Binder design against a Streptomyces DinB family protein

Target, a DinB family protein from Streptomyces: MSAELERPPLVGDERTTLLGWLELQRRILRWKCEGLSDQDAHRVVLPTSPLMTMAGLISHMRWVEHTWLEVLFLGGDKTKNPSFDEEDRDADWRVGGRSLAELLAEYETQCERSDEIVAAASLDDVGRDTEFRSGGASLRWMLVHLVEETGRHAGHADIVRELLDGTKGYS

Starting design, an 85-residue minibinder: RSRDIDELERFLESSGLADVFDFLMADPDFEDDFDKFREQNPNASKKEIIEFLIKWVKYEYFGDGYMGDDARDVLKALRKLLKEQ

Predicted structure:
Amino acid sequence: MSAELERPPLVGDERTTLLGWLELQRRILRWKCEGLSDQDAHRVVLPTSPLMTMAGLISHMRWVEHTWLEVLFLGGDKTKNPSFDEEDRDADWRVGGRSLAELLAEYETQCERSDEIVAAASLDDVGRDTEFRSGGASLRWMLVHLVEETGRHAGHADIVRELLDGTKGYS
Amino acid sequence: RSRDIDELERFLESSGLADVFDFLMADPDFEDDFDKFREQNPNASKKEIIEFLIKWVKYEYFGDGYMGDDARDVLKALRKLLKEQ
Repeated sequence: MSAELERPPLVGDERTTLLGWLELQRRILRWKCEGLSDQDAHRVVLPTSPLMTMAGLISHMRWVEHTWLEVLFLGGDKTKNPSFDEEDRDADWRVGGRSLAELLAEYETQCERSDEIVAAASLDDVGRDTEFRSGGASLRWMLVHLVEETGRHAGHADIVRELLDGTKGYS
Repeated sequence: RSRDIDELERFLESSGLADVFDFLMADPDFEDDFDKFREQNPNASKKEIIEFLIKWVKYEYFGDGYMGDDARDVLKALRKLLKEQ
């Protein structure tokens, strides 16, 4: 495992531990995209889950972070977030023909914004959104959920990458 | 259960939406939330009741990534009923 994919310190405070685990999952997800062509990033390799392409996973995780931290935690604007599309439950997975480089850049920009939001708040702070039940969660709860979801989708990315070209692990 | 819930059941059933009523009552929070709404709005019109139901379904089932097709179908039916009022 490269030094960039190292786990957080075995002993640390809650903030260091949660943010370290989240960052590790984010880096694994991005690592699985390295070396992929745009054609392969959009290729369907799971017939029963056709939206779960590498490109779709990146788009989905960008919007998951936006949903939890910008919309639910800060109570911010949701109008451009496709996760809130009432007609299309999968809108955040639909990427069209957009390049993998563009999708990764948007994900990285969101992760930087997420880090700014978390740095400015206490883990005990509660979300500001009142339109949705989940807006009542603490930042701590939201971070644990983001670690869980990013890790779960990194595991999906492992399988998708292996099916695309046989690549296994974090190499 | 309250008279307000009984009236809601009759309203939704007469509108062909018995499945919507069953969906709502399967959630353990719905009856208390509806009774509170009716306590605060004793003269609510049918339109106002449907608007509450739409808002309640969105609050309970949107925004956390676990909304299923059933909740989307319920919203579609309620929005159609609202237009008919």

All structures and all effects on binding described here come from computation, and none has been measured.

The first design substitutes Y to M at position 59, F to L at position 62 and R to K at position 79 of the binder. It is predicted to bind far worse than the starting design, and no reliable complex emerges. In the starting design, Y59 in helix 4 rests against target E131, F132 and R133, forming a backbone-to-backbone hydrogen bond with R133. The loop residue F62 lies against target E86 and F132, and R79 in helix 5 forms a salt bridge with target E86. Losing both aromatic rings beside target F132 is a plausible cause, though the shorter reach of lysine could also matter.

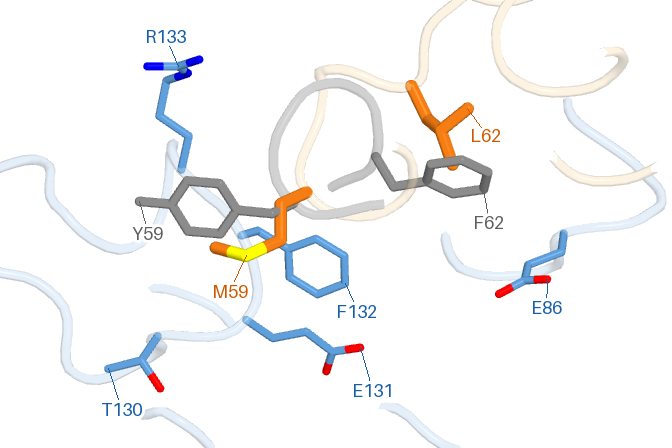
F to L at position 62 and Y to M at position 59, overlaid on the earlier pose near target E86 and T130 to R133, with old side chains gray, new ones orange and target residues blue. The close-ups each come from a single predicted structure, whose polar contacts are dashed; some don't hold up in repeat predictions, and the text doesn't count them.

Again from the starting design, the second design makes Y to W at position 59 and D to E at position 64. Computed binding goes down sharply, and the binder has no dependable placement. Tryptophan is aromatic but may be too bulky for the space Y59 fills along target E131 to R133. Glutamate also lengthens the loop residue D64, which had touched target W68 and hydrogen bonded to target S134, so either substitution could be responsible.

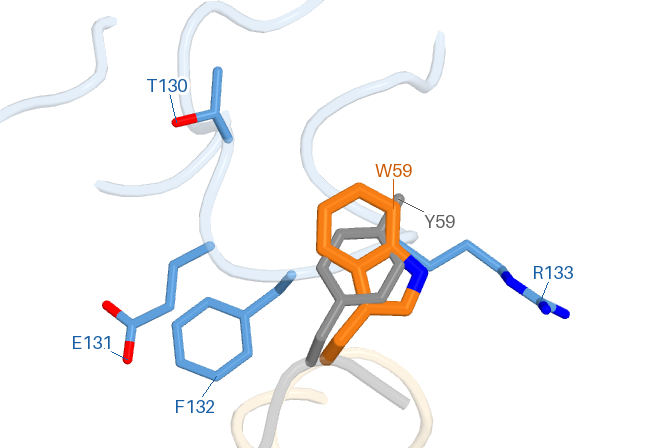
Y to W at position 59, beside target T130, E131, F132 and R133.

The third design carries Y to F at position 59 and E to Q at position 60. It is predicted to bind better and becomes the best design so far, with both substitutions carried forward. F59 retains the packing against target E131, F132 and R133 and the backbone hydrogen bond, so the tyrosine hydroxyl appears dispensable. Next to it in helix 4, Q60 hydrogen bonds to target R133 where E60 had made a salt bridge. Both substitutions reduce polarity, which may lower the cost of shedding water at the interface, but their contributions cannot be separated.

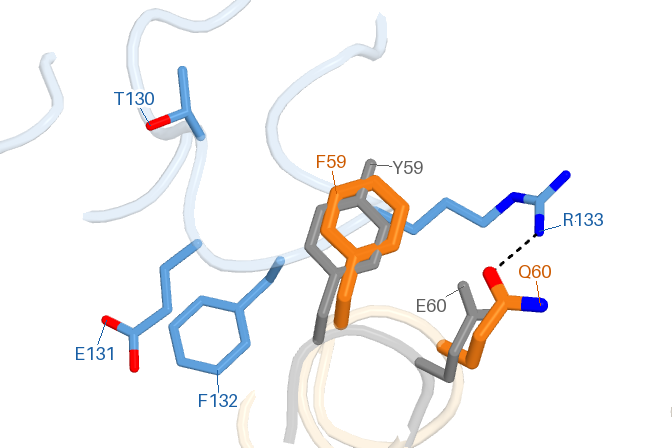
Y to F at position 59 and E to Q at position 60, with target T130 to R133.

Design four introduces D to N at position 27 and K to R at position 76. The pair is predicted to be deleterious relative to the best design so far. Binder position 27 lies in a loop and makes no lasting contact with the target as either residue. Position 76, in helix 5, only grazes target E87 both before and after. The contacts do not explain the decline.

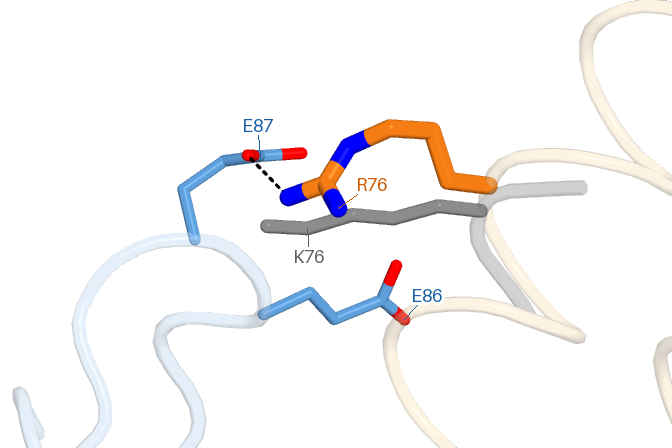
K to R at position 76, near target E86 and E87.

With F to V at position 59 and D to A at position 64, design five is predicted to bind much worse, and its pose is unresolved. Valine is short and branches close to the backbone, so it probably cannot cover target E131 to R133 as the ring does. Alanine also removes the carboxylate with which binder D64 had hydrogen bonded to target S134.

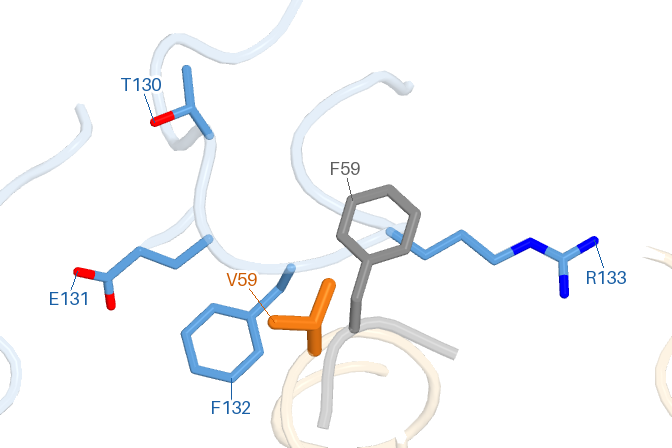
F to V at position 59, alongside target T130 to R133.

Design six combines F to L at position 59, G to F at position 63 and Y to L at position 66. Computed binding falls steeply, again without a trustworthy complex. Of the two binder loop residues, G63 had only brushed target L72, F132 and S134, and Y66 had no persistent contact. Leucine at position 59 keeps the hydrophobic character but loses the flat ring, which may matter, while a large ring at position 63 could crowd the interface or alter the loop.

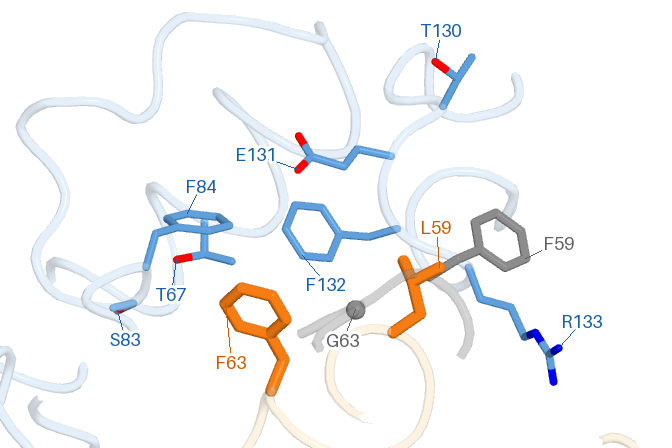
F to L at position 59 and G to F at position 63, with target T67, S83, F84 and T130 to R133.

In design seven the substitutions are D to Q at position 29, K to Q at position 58 and F to W at position 62. Together they are predicted to be strongly deleterious. Binder D29, in helix 3, had a salt bridge with target R133, whereas Q29 makes no sustained contact. K58, in helix 4, had paired with target E86 and E131 and leaned on F132, while Q58 scarcely reaches E86 and F132. W62 keeps the contacts of F62 with target F84 and F132, and gains T67 and L72 while leaving E86. The new packing apparently fails to offset the lost charge pairs, or the larger ring itself fits poorly.

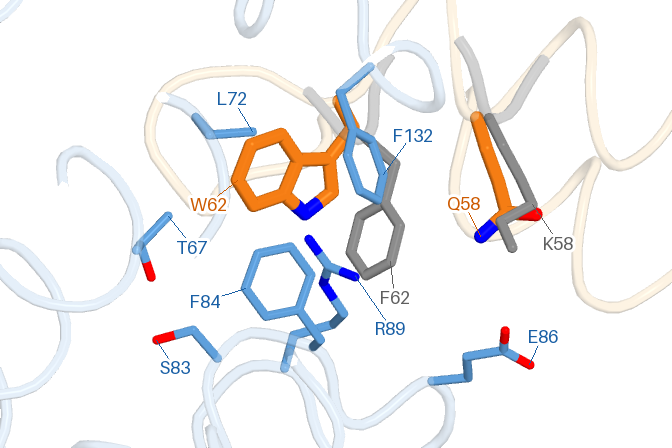
F to W at position 62 and K to Q at position 58, among target T67, L72, F84, E86 and F132.

Design eight makes F to Y at position 59 and Y to L at position 66, and computed binding goes down. Y59 keeps its packing on target F132 and R133 and the backbone hydrogen bond, but no longer packs against E131. Binder F62 also loses touch with target F84. Position 66 stays clear of the target, which suggests the restored hydroxyl disturbs the fit, although an indirect effect through the loop remains possible.

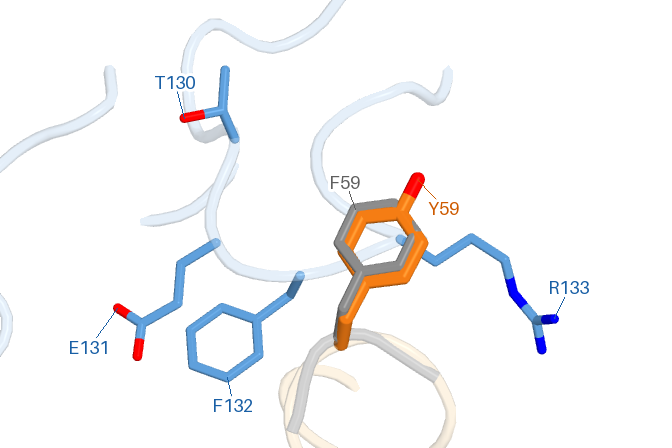
F to Y at position 59, next to target T130 to R133.

Design nine alters helix 5 with R to H at position 72, K to R at position 76 and R to Y at position 79. It is predicted to bind worse. Like R72, binder H72 hydrogen bonds to the backbone of target E86 and lies against R89, and it avoids placing a full positive charge beside that arginine. Binder Q60 also gains a hydrogen bond to target R133 involving the backbone. However, position 76 loses its faint contact with target E87, and Y79 offers E86 a hydrogen bond in place of a salt bridge. Weaker charge pairing with this acidic loop may outweigh the gains.

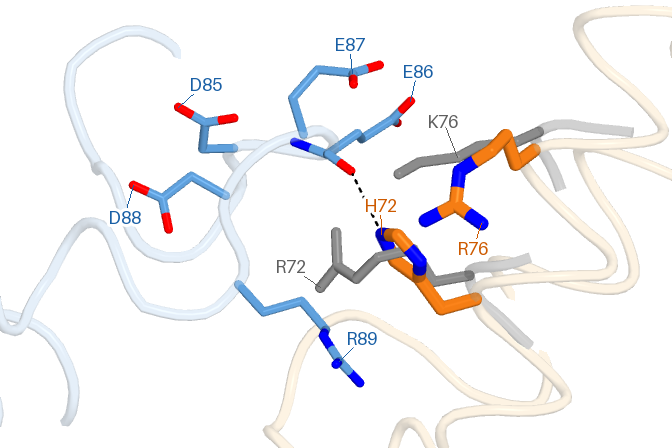
R to H at position 72 and K to R at position 76, facing target D85 to R89.

Design ten has F to G at position 59, D to E at position 64 and R to S at position 79. Computed binding drops heavily, and no convincing pose is found. Glycine removes the whole side chain that lay along target E131 to R133, and its flexibility may loosen helix 4. Serine cannot reproduce the salt bridge to target E86, and the lengthened residue 64 may no longer suit target S134. Any of these could contribute.

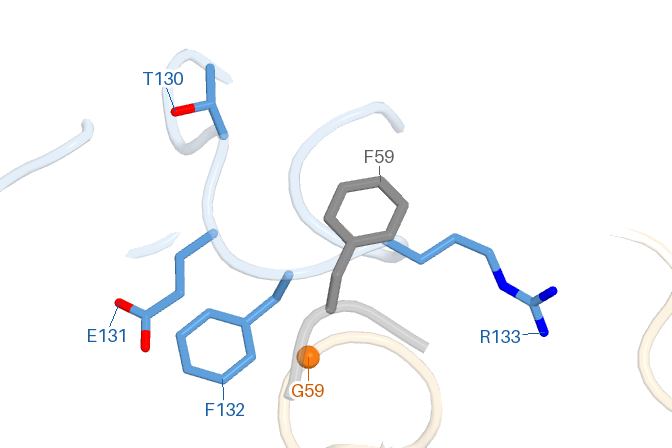
F to G at position 59, with target T130 to R133.

The eleventh design brings together F to W at position 59, R to K at position 72 and R to Y at position 79. It is predicted to bind far worse, with the binder's placement left uncertain. Design nine held its pose with Y79 and a different replacement for binder R72, so suspicion falls mainly on tryptophan, which also accompanied a lost pose in design two. Lysine might additionally fail to maintain the hydrogen bond to the backbone of target E86.

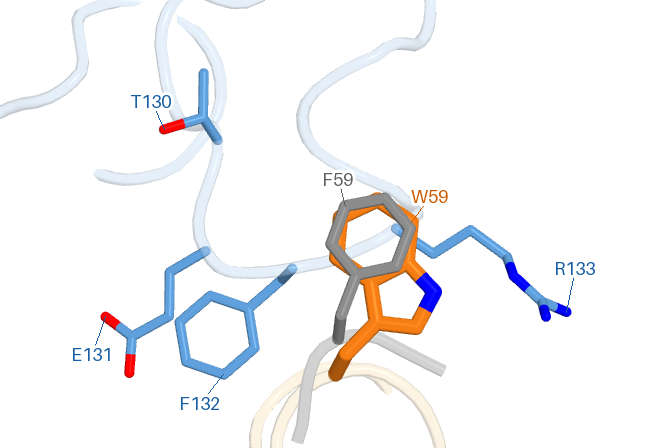
F to W at position 59, beside target T130 to R133.

The twelfth design uses Q to H at position 60, G to L at position 63 and K to R at position 76. Computed binding goes up, making this the best design so far, and all three substitutions are carried forward. H60 keeps a hydrogen bond to target R133 and adds packing against it. L63 settles against target L72, F84 and F132, a hydrophobic patch that glycine left largely uncovered. R76 now forms a salt bridge with target E87. Nearby, binder D69 gains packing on target R89, and binder R72 packs against target E86 instead of bonding to its backbone. Each substitution adds a sensible contact, so none can take sole credit. R76 made no such bridge in designs four and nine, suggesting that its value depends on the surrounding residues.

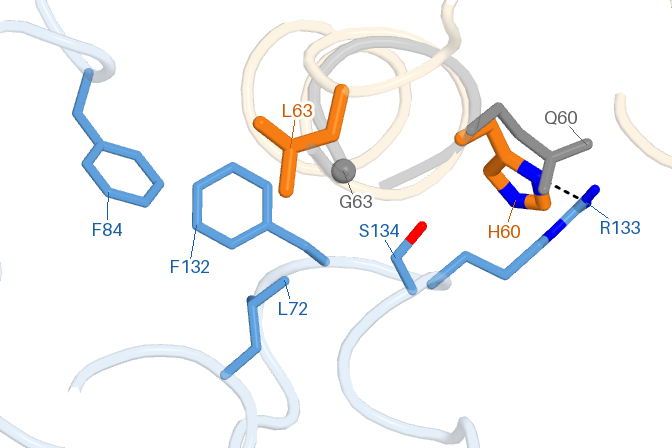
G to L at position 63 and Q to H at position 60, with target L72, F84, F132, R133 and S134.

Design thirteen applies F to Y at position 59 and F to H at position 62, and is predicted to be highly deleterious. In the best design so far, F59 also reaches target T130. Y59 loses that contact while keeping the others. H62 retains target F132 but gives up F84 and E86. A smaller, more polar ring seems a poor partner for the target's phenylalanines, although the tyrosine may share the blame.

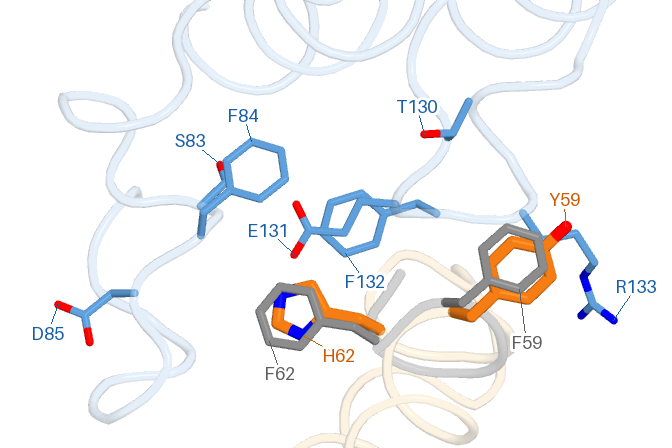
F to Y at position 59 and F to H at position 62, near target S83 to D85 and T130 to R133.

For design fourteen, the substitutions are L to P at position 63 and R to M at position 72. The result is predicted to bind worse. P63 still meets target F84 and F132 but misses target L72. Binder R72 had been hydrogen bonding to the backbone of target S83 and D85, which methionine cannot do, though M72 packs along target E86, E87 and R89. Binder K58 also loses its packing on target F132, and F62 comes away from F84 and E86. These wider losses could reflect proline reshaping the loop, the missing arginine anchor, or both.

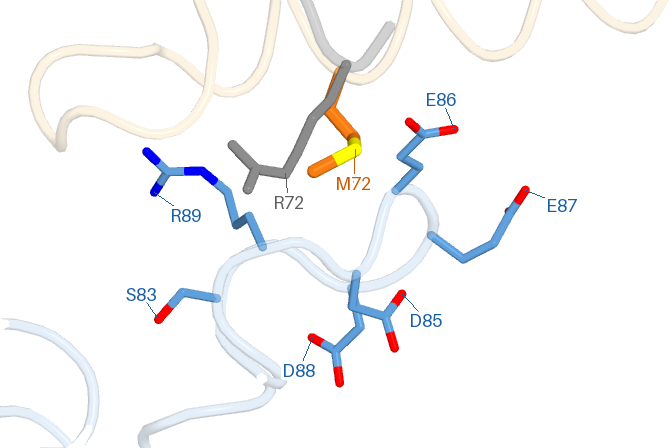
R to M at position 72, alongside target S83 and D85 to R89.

Design fifteen contains I to V at position 5 and L to M at position 24, which together are predicted to be neutral. The positions lie in binder helices 1 and 2, and neither engages the target before or after. Such conservative hydrophobic exchanges would be expected to leave the interface alone, and they are not kept.

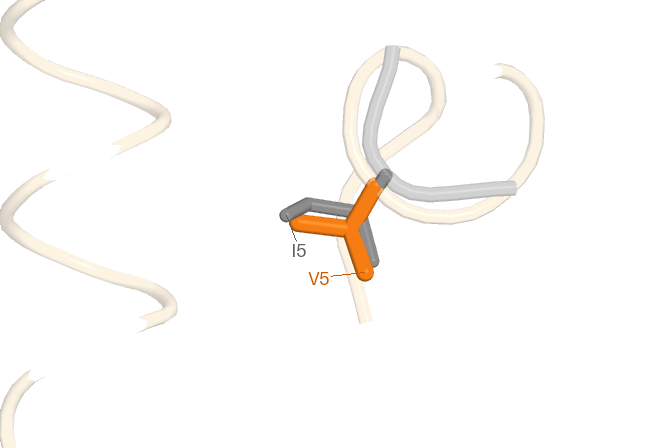
I to V at position 5, with no target residue close enough to be drawn.

Design sixteen makes L to M at position 24, D to E at position 29 and E to Q at position 84 of the binder. Computed binding stays about the same, so the best design so far stands. None of these helical positions holds a contact with the target in either form. In particular, the earlier salt bridge from binder D29 to target R133 is already absent, and the longer glutamate does not restore it.

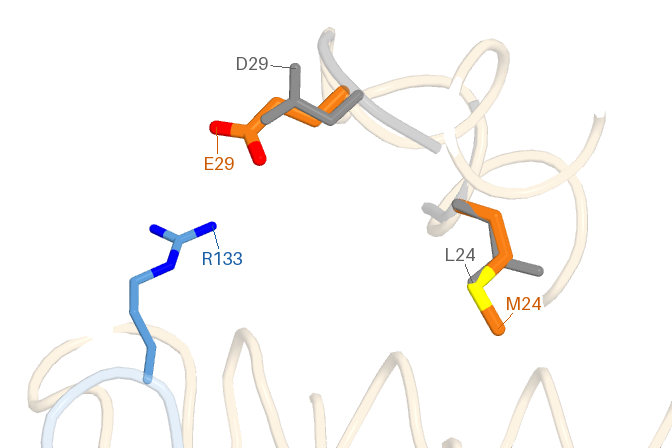
D to E at position 29 and L to M at position 24, with target R133.

Design seventeen substitutes H to E at position 60, F to S at position 62 and L to N at position 75. It is predicted to bind much worse, and no credible complex forms. Glutamate gives up the histidine ring that lay against target R133, but the starting design held a pose with E60. The likelier cause is serine, which removes the ring that contacted target F84, E86 and F132. Binder L75, in helix 5, had only skimmed target E86, though a polar replacement might unsettle the binder's own packing.

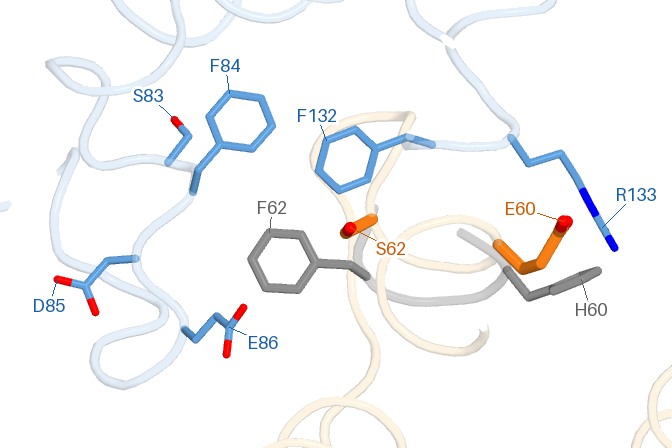
H to E at position 60 and F to S at position 62, overlaid on the earlier pose near target S83 to E86, F132 and R133.

The best design overall is the twelfth. It has a confidently modelled interface and is predicted to bind far better than the starting design, from which it differs by Y to F at position 59, E to H at position 60, G to L at position 63 and K to R at position 76.

Final sequence: RSRDIDELERFLESSGLADVFDFLMADPDFEDDFDKFREQNPNASKKEIIEFLIKWVKFHYFLDGYMGDDARDVLRALRKLLKEQ

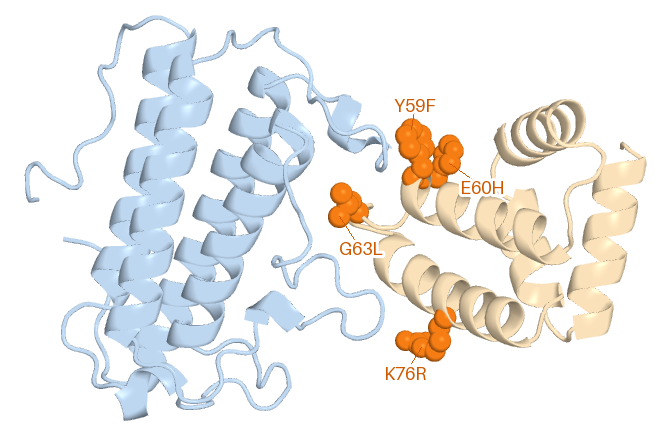
The final complex, with the target pale blue, the binder pale orange and side chains that differ from the start shown as orange spheres.

For this target, the predictions favor a compact hydrophobic group of binder residues around target F132. Phenylalanine is preferred at position 59, lying along target T130 to R133 while its backbone hydrogen bonds to R133. Phenylalanine at position 62 and leucine at position 63 both meet target F84 and F132, with the leucine also reaching target L72. At position 60, the favored histidine both packs against and hydrogen bonds to target R133.

Around this group, the predictions favor long positive side chains facing the target's acidic residues: binder K58 for target E86 and E131, R76 for E87, and R79 for E86. Binder R72 supplies hydrogen bonds to the backbone of target S83 and D85, and binder D69 supplies a negative partner for target R89.

The predictions argue against replacing either phenylalanine. At position 59, designs with tyrosine keep a pose but trail their phenylalanine counterparts, and every design with an aliphatic residue, glycine or tryptophan loses its pose. Every design replacing F62 is predicted to bind far worse. Removing the positive charge at position 58, 72 or 79, or placing proline at position 63, also accompanies poorer computed binding. Because these substitutions all come in combinations, the overall pattern is firmer than the verdict on any single residue.